A glutamate sits among the phenylalanines of our binding site, one negative charge on a largely oily, helical surface. The site belongs to a retrotransposon gag domain-containing protein from Phanerochaete carnosa.

Here is the target, possibly one domain of that protein: MAENQDSAALLNGSAMKPDAFDGTKSKYIAWKTQMKLYVVTQRKRLPEQFDRVLMILSYMKGGHAGEYVATFMKKYDADENSVIQTTKTLWEDLDRHFLIDEQAKAYDRLQAMQMGALSAQEFFSKFELCAFQANIHDFEAHFQELKSLLEKALRADIIRLLNIVGETHSPSGKDNSNLGSSRHKVHHEHRLA

And here is our starting minibinder, 85 residues long: SLNSKLSAEEVRAIAKLLALLGKQRAEDNGDEHLVKAIDEFIKELEDSKSVREIVDVLEKYATKKSLNAFEQYFFYKLKQAVESL

Structure prediction before any mutation:
């Protein structure tokens, strides 16, 4: 009965559809996370960046979110090329409009962090801690995706797959020839570990 | 649980595969700056001859000052993944 329709909707991805966003800043990050996941599930149906921009806007209804869309469409009507064309640029602009001030400041600080005299390990430990304390979860999902991709790569026959693409055997080693100095090779091989 | 050590060619292939998968995600998000950075990385990676050189290229990109911290972080995590091989 109704449960079967709900199950079919879930299988078609409609259970993953984000709630409509009305511009309430305290709900923005949760909505953004839902929306980004939904965009990923729809990427084959919407191959063009601008279609994905329009889909994101279609979940912005009422309040200040509706006002944002109205302004966007007014600009579009005047000059189709004057509006945001990619999801990255859209999210940057939505963040400027809808993040609460504390989170916007934290995101800017993370983007502007400089390694200075820190080791990369020390720097990125601080980076991860700052993101966690600011409740910024966007890049954590990206990080988990990279871990998943590594695990899949280790299970696959990577060399065979790359041979099908034709790039693993590209013979571009001519420049390494020469110098004839064995010091670099011997010394660095010894210190590996 | 692998007991064998990967050759430099195998490590390079894994690093390139992971970079290409990350490039696909950057393209899906319209992140043209990161796409360009990954393309430049792959060109340098193809010239590497040893695992040490592969890791050095990754470190170069994880610390590249023309990249913002999120872009540097992508290469840092890629470096950690390669180092775990």
């Amino acid at each position: 009965m109704a449960e079967n329709q709900d199950s079919a909707a879930l299988l078609n991805g409609s259970a993953m559809k984000p709630d409509a966003f009305d511009g309430t800043k305290s709900k923005y990050i949760a909505w953004k996370t839902q929306m980004k996941l939904y965009v990923v599930t729809q990427r084959k149906r919407l191959p063009e960046q601008f279609d994905r921009v329009l889909m994101i806007l279609s979940y912005m209804k009422g309040g200040h979110a509706g006002e944002y869309v109205a302004t966007f469409m007014k600009k579009y009507d005047a000059d189709e090329n004057s509006v945001i064309q990619t999801t990255k640029t859209l999210w940057e602009d939505l963040d400027r409009h809808f993040l609460i001030d504390e989170q916007a400041k934290a995101y800017d600080r993370l983007q502007a962090m400089q390694m200075g005299a820190l080791s990369a390990q020390e720097f990125f430990s601080k980076f991860e801690l700052c993101a966690f304390q600011a409740n910024i979860h966007d890049f954590e999902a990206h990080f988990q995706e990279l871990k998943s991709l590594l695990e899949k790569a280790l299970r696959a026959d990577i060399i065979r797959l790359l041979n099908i693409v034709g790039e693993t055997h590209s013979p571009s080693g001519k420049d390494n020839s020469n110098l004839g100095s064995s010091r670099h090779k011997v010394h660095h091989e010894h210190r590996l570990a | 649980s692998l007991n064998s050590k990967l050759s430099a060619e195998e490590v390079r292939a894994i690093a390139k595969l992971l970079a290409l998968l990350g490039k696909q995600r950057a393209e899906d998000n319209g992140d043209e700056h990161l796409v360009k950075a990954i393309d430049e990385f792959i060109k340098e990676l193809e010239d590497s001859k040893s695992v040490r050189e592969i890791v050095d290229v990754l470190e170069k990109y994880a610390t590249k000052k023309s990249l913002n911290a999120f872009e540097q972080y992508f290469f840092y995590k890629l470096k950690q993944a390669v180092e775990s091989l």

Every structure here, and every gain, loss or tie, is computed rather than measured. Each variant is made from, and compared with, the best design so far, which we call the parent.

## Variant 1: S4E and N29D

The S4E, N29D variant shows essentially unchanged predicted binding. Binder position 4, in a loop, has no lasting target contact either way. Position 29, in helix 1, keeps its hydrogen bonds to target T87 and K88; these involve backbone atoms, which may explain the tolerance. The pose shifts and binder D31 loses its salt bridge to target K88. The starting design remains the parent.

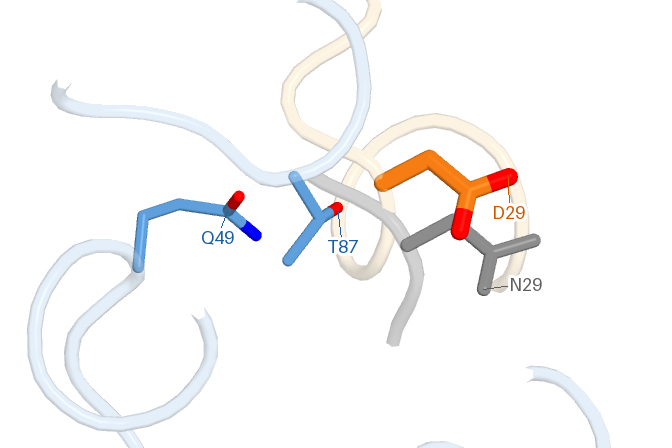
N29D near target Q49 and T87, with the old side chain gray, the new one orange and target residues blue. In every panel, a dashed line is a polar contact in that particular model; the discussion ignores those that don't recur across predictions.

## Variant 2: K5G and L21K

For K5G with L21K, the computed verdict is beneficial. In helix 1, binder L21 rests against target L149. In a shifted pose, lysine keeps that contact, adds target L146 and forms a salt bridge with target E145. Its greasy stem and charged tip plausibly suit this mixed surface. Binder loop position 5 makes no steady contact, but we cannot separate the two edits. Both carry forward.

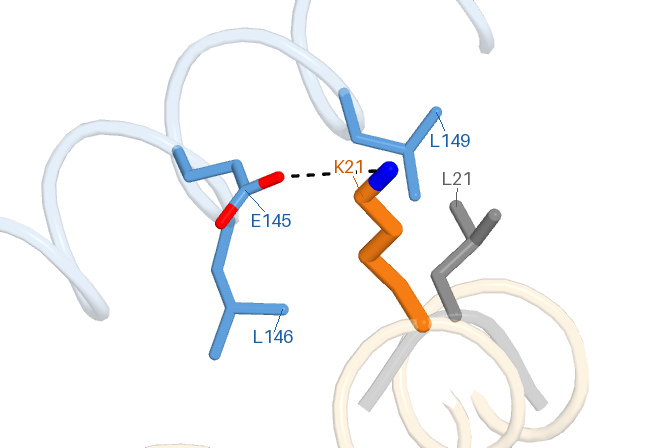
L21K beside target E145, L146 and L149.

## Variant 3: F70E

Due to F70E, the predicted interaction is severely undermined. Binder F70, in helix 4, nestles among target Y107, L110, Q111, F127 and F139. With glutamate, the binder cannot be placed reliably. Burying a charge among mostly nonpolar neighbours is probably too costly. We keep the parent.

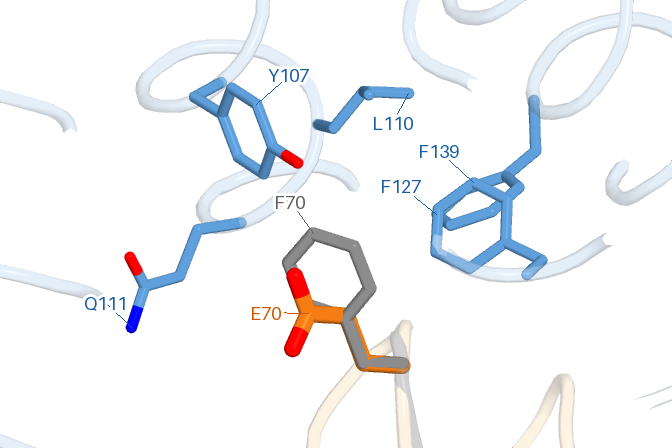
F70E overlaid on the parent's pose, among target Y107, L110, Q111, F127 and F139.

## Variant 4: R25Y and D28Y

Put R25Y and D28Y in helix 1, and we expect a poorer binder than the parent. Binder R25 has a salt bridge to target E145 and a hydrogen bond to target H142. Tyrosine touches both and hydrogen-bonds to the glutamate, but has no charge to pair. Binder D28 has a salt bridge to target R52, while Y28 finds no stable partner. The pose shifts, and either lost charge could contribute. Neither edit stays.

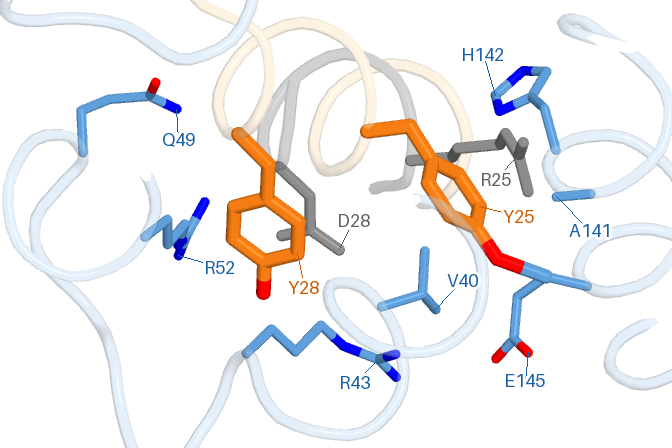
R25Y and D28Y, with target residues including R52, H142 and E145.

## Variant 5: Y73V

Predicted binding by the Y73V variant trails far behind the parent's. Binder Y73, in helix 4, lies against target F124, F127, F139 and F143 and hydrogen-bonds to target E128, the glutamate we began with. Valine has neither ring nor hydroxyl, which may be why no convincing pose emerges. Tyrosine stays.

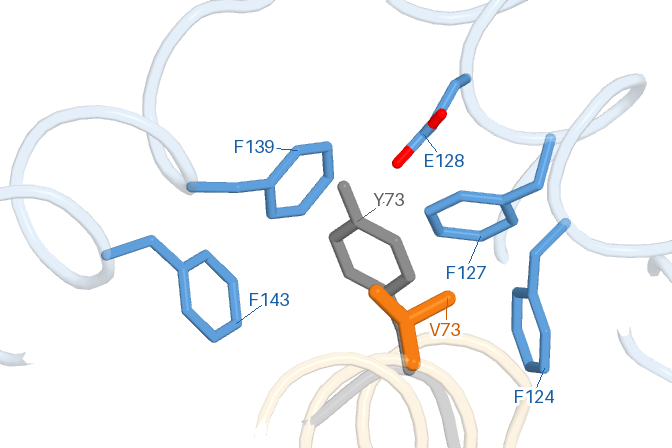
Y73V overlaid on the parent's pose, with target F124, F127, E128, F139 and F143.

## Variant 6: E10M and Y73T

The E10M, Y73T variant shows much poorer predicted binding, with no dependable pose. Binder E10, in helix 1, only grazes target I158. At binder position 73, threonine offers a hydroxyl but is probably too short to span the aromatic patch. That fits the valine result, though E10M may contribute. We drop both.

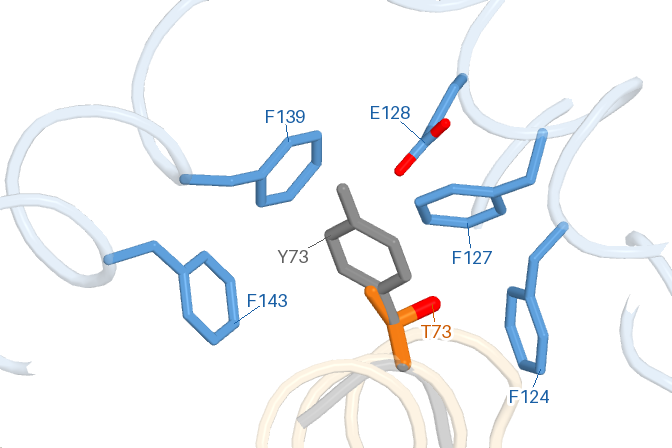
Y73T overlaid on the parent's pose, with target F124, F127, E128, F139 and F143.

## Variant 7: F70V

The computed verdict on F70V is strongly beneficial. Valine keeps the ring's contacts with target Q111, F127 and F139 and gives up Y107 and L110. Next door, binder A69 now reaches target M113, while helix 1 sheds some contacts. Perhaps a compact nonpolar side chain lets this end of helix 4 settle more comfortably. This variant becomes the parent.

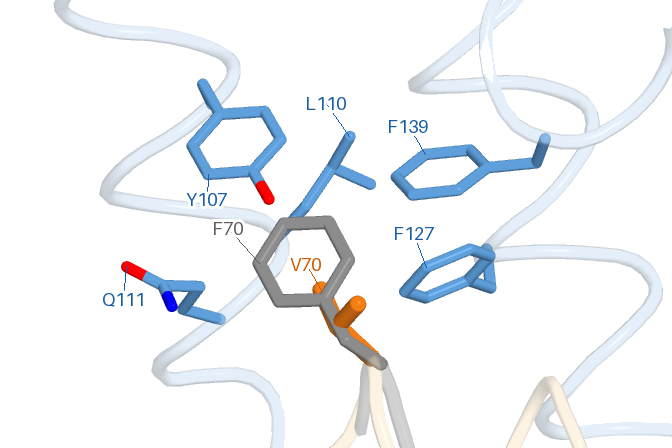
F70V among target Y107, L110, Q111, F127 and F139.

## Variant 8: V70L

With V70L, the modelled interaction is weakened. Leucine touches target Q111, F127 and F139 just as valine does, so the contacts don't explain the difference. Its extra length may simply fit less well. We keep valine.

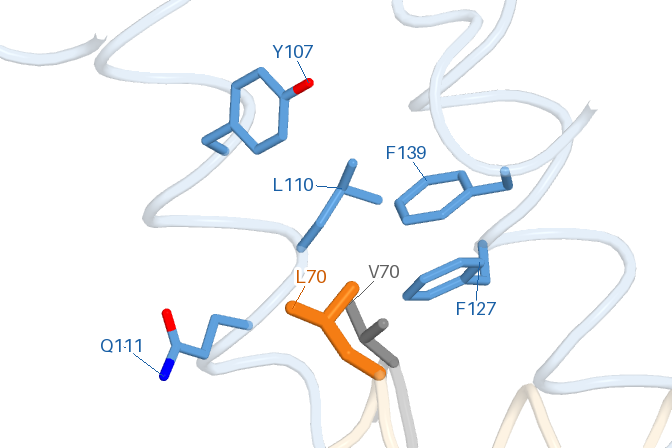
V70L among target Y107, L110, Q111, F127 and F139.

## Variant 9: G30D and V70M

G30D and V70M together are predicted to make a poorer binder than the parent. Methionine keeps valine's partners and extends to target Y107. In a binder loop, G30 brushes target Q49, T86, T87 and K88; aspartate brushes only K88, and binder E27 and D28 lose backbone hydrogen bonds to the target. Added bulk at 70 or a less flexible loop could be responsible. The parent stands.

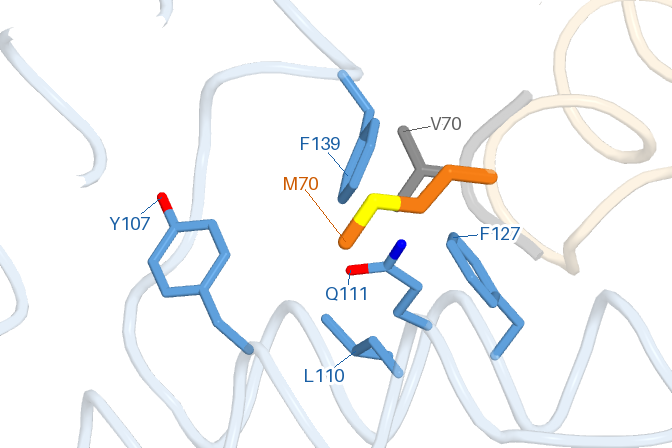
V70M among target Y107, L110, Q111, F127 and F139.

## Variant 10: Y73I and Y76I

Computed binding by the Y73I, Y76I variant falls far short of the parent's. Binder Y76 lies one turn beyond Y73, against target A120, Q121 and F124. With both rings replaced, no trustworthy pose appears. Being hydrophobic is apparently not enough here, although the cost of Y76I alone is unknown. Both tyrosines stay.

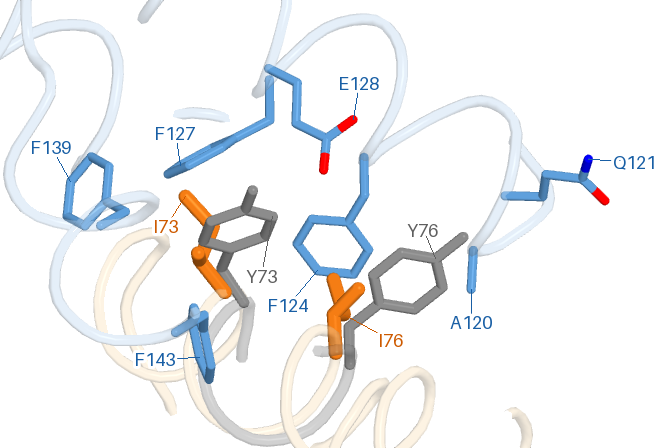
Y73I and Y76I overlaid on the parent's pose, with target residues including A120, Q121, F124 and E128.

## Variant 11: A69G

The A69G variant shows far poorer binding in the prediction. Binder A69, at the start of helix 4, tucks its methyl group against target M113, F123 and F127. Glycine removes that group and tends to loosen helices, and either could explain why its placement is uncertain. We keep alanine.

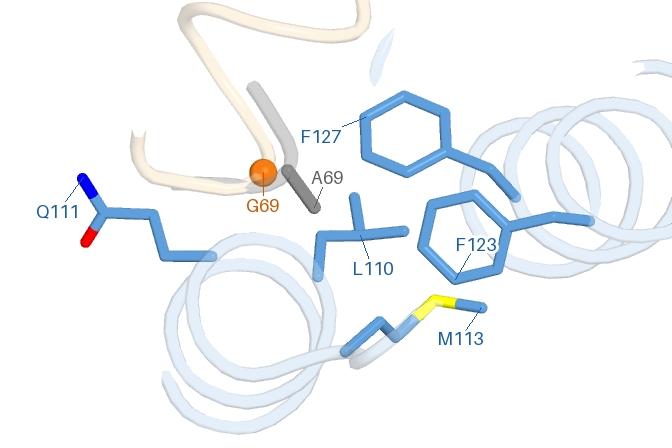
A69G overlaid on the parent's pose, with target L110, Q111, M113, F123 and F127.

## Variant 12: E59W

For E59W, the computed verdict is inconsequential. Binder E59, in helix 3, hardly reaches target A120, whereas tryptophan sits against it. Meanwhile binder Y76 loses touch with target A120 and Q121, so gain and loss may cancel. The edit is not kept.

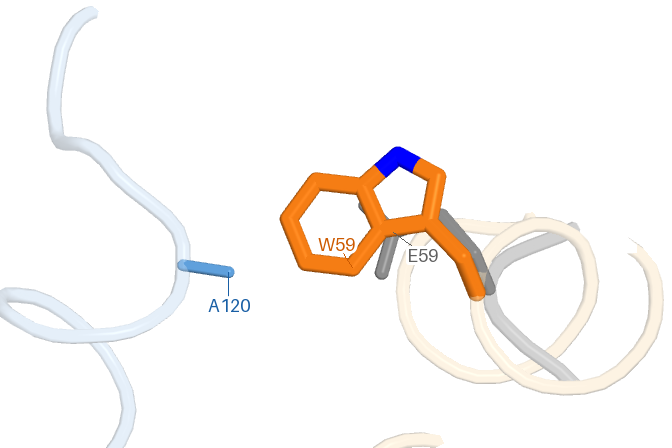
E59W beside target A120.

## Variant 13: K43H

With K43H, the predicted interaction is essentially undisturbed. Binder position 43 is in helix 2, where neither lysine nor histidine consistently meets the target, so there is presumably little to gain or lose. The parent is unchanged.

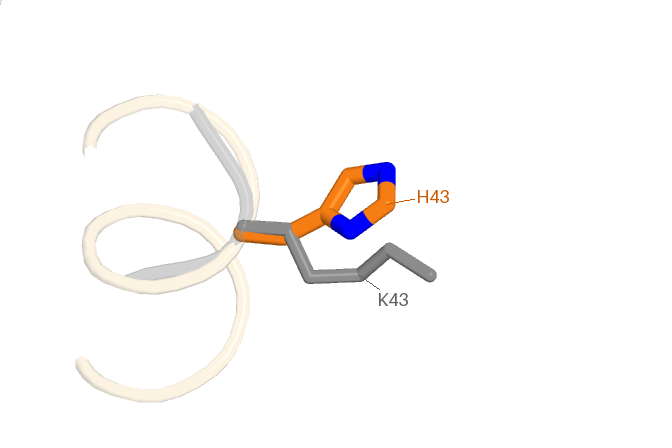
K43H, with the parent overlaid on the new pose and no target residue near enough to draw.

## Variant 14: T63S and L85F

With T63S and L85F, we expect a much poorer binder than the parent. In helix 3, serine retains threonine's contact with target M115. At the binder's last position, phenylalanine keeps leucine's partners, target L150 and L154, and adds target E151. The pose shifts, possibly to make room for the ring, but we cannot blame either edit alone. Both are dropped.

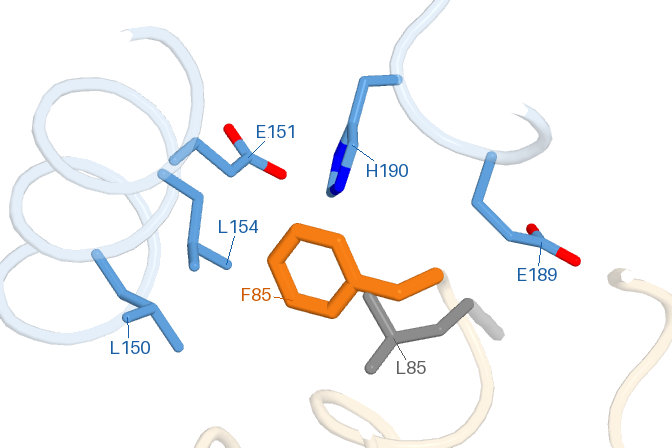
L85F with target L150, E151, L154, E189 and H190.

## Variant 15: R25Y

Predicted binding by the R25Y variant trails the parent's. Tyrosine still leans on target H142 but loses arginine's hydrogen bond to it. Elsewhere, binder K21 gains a salt bridge to target E145, and binder D28 loses one to target R43. As in variant 4, a flexible, positive side chain seems better suited to this polar spot. Arginine stays.

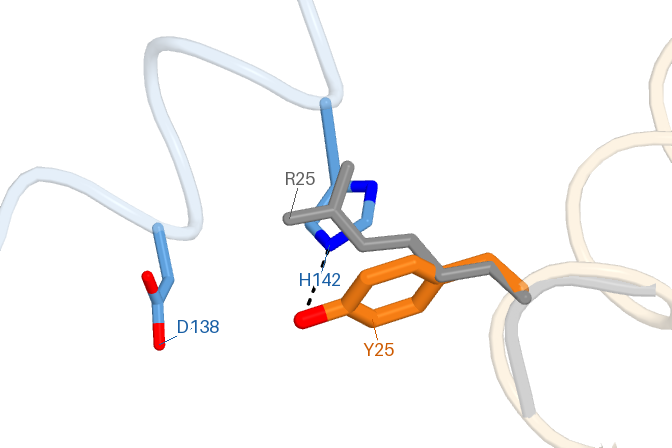
R25Y near target D138 and H142, with the parent overlaid on the new pose.

## Variant 16: A81L

The A81L variant shows better predicted binding. Binder A81, in helix 4, makes no regular contact with the target. Leucine reaches target F143, L146, K147 and L150, apparently filling a mostly nonpolar space that alanine leaves empty. This variant becomes the parent.

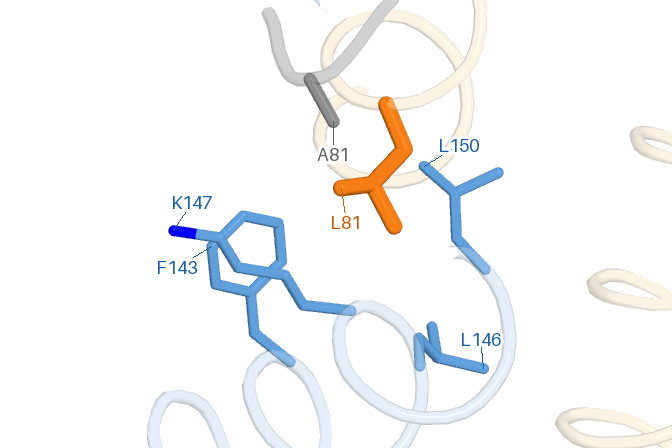
A81L against target F143, L146, K147 and L150.

## Variant 17: A69P

The computed verdict on A69P is strongly detrimental. Alanine fits against target M113, F123 and F127, whereas proline yields no reliable pose. Proline is often tolerated at the start of a helix, but here its ring may crowd the target or strain the backbone. Together with glycine, it suggests a narrow preference for alanine's shape. We keep the parent.

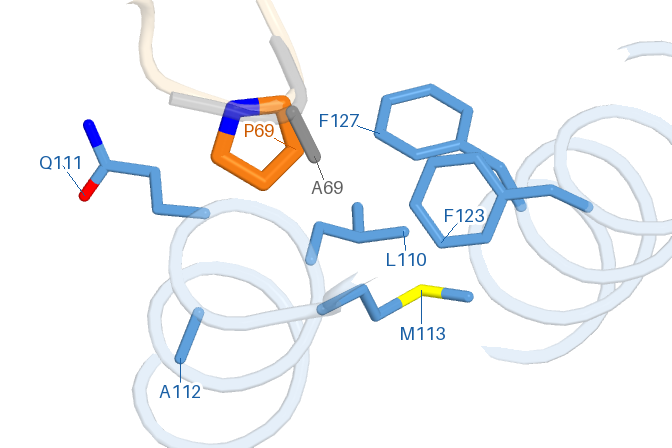
A69P overlaid on the parent's pose, with target residues including M113, F123 and F127.

## Variant 18: L81W

Due to L81W, the modelled interaction is greatly weakened. Tryptophan keeps leucine's contacts with target L146, K147 and L150 but loses F143, and the pose shifts. We can infer a space that alanine underfills and tryptophan overfills. Leucine stays.

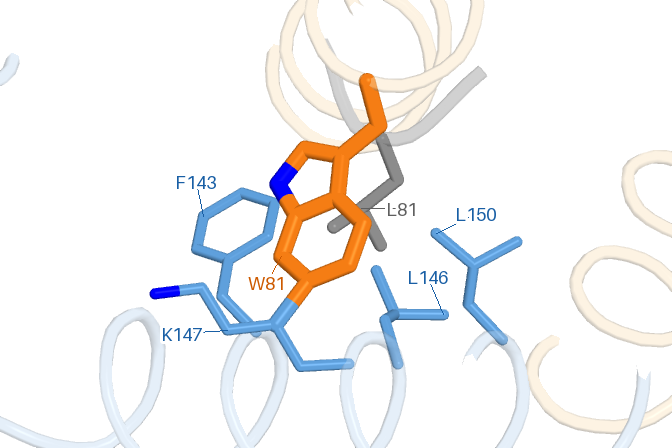
L81W with target F143, L146, K147 and L150, the parent overlaid on the new pose.

## What this target wants

The best design overall is variant 16, which carries K5G, L21K, F70V and A81L. It is predicted to bind far better than the start, with a confidently modelled interface.

Its sequence is: SLNSGLSAEEVRAIAKLLALKGKQRAEDNGDEHLVKAIDEFIKELEDSKSVREIVDVLEKYATKKSLNAVEQYFFYKLKQLVESL

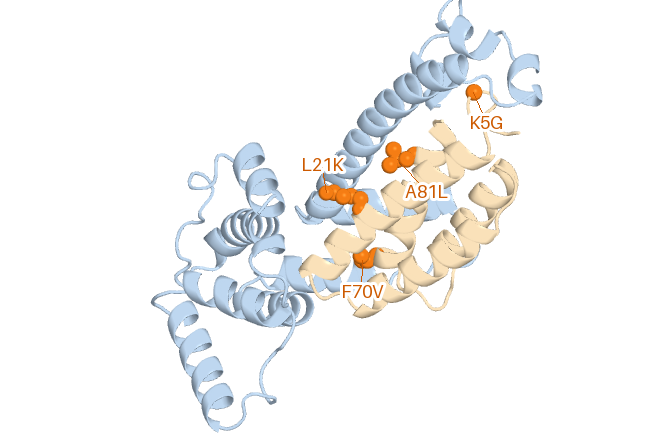
The final complex, with the target pale blue, the binder pale orange and side chains that differ from the start as orange spheres.

The predictions favor a binder whose helix 4 matches the target's nonpolar surface in size as well as chemistry. That means alanine at 69, a compact valine at 70 and a medium-sized leucine at 81. At binder position 73 they favor tyrosine, with its ring among the target's phenylalanines and a hydrogen bond to target E128. Binder K77 pairs with that same glutamate, and binder F74, Y76 and L85 extend the packing, though none of these is tested alone.

Along helix 1, the predictions favor arginine over tyrosine at 25, near target H142 and E145. Lysine at binder position 21, lying across target L146 and L149, also looks suitable, though it arrives alongside K5G.

They disfavor a negative charge or extra bulk at binder position 70, short side chains at 73, glycine or proline at 69, and tryptophan at 81. Neither bigger nor smaller is a general rule: on the same helix, predicted binding improves by trimming one side chain and by lengthening another.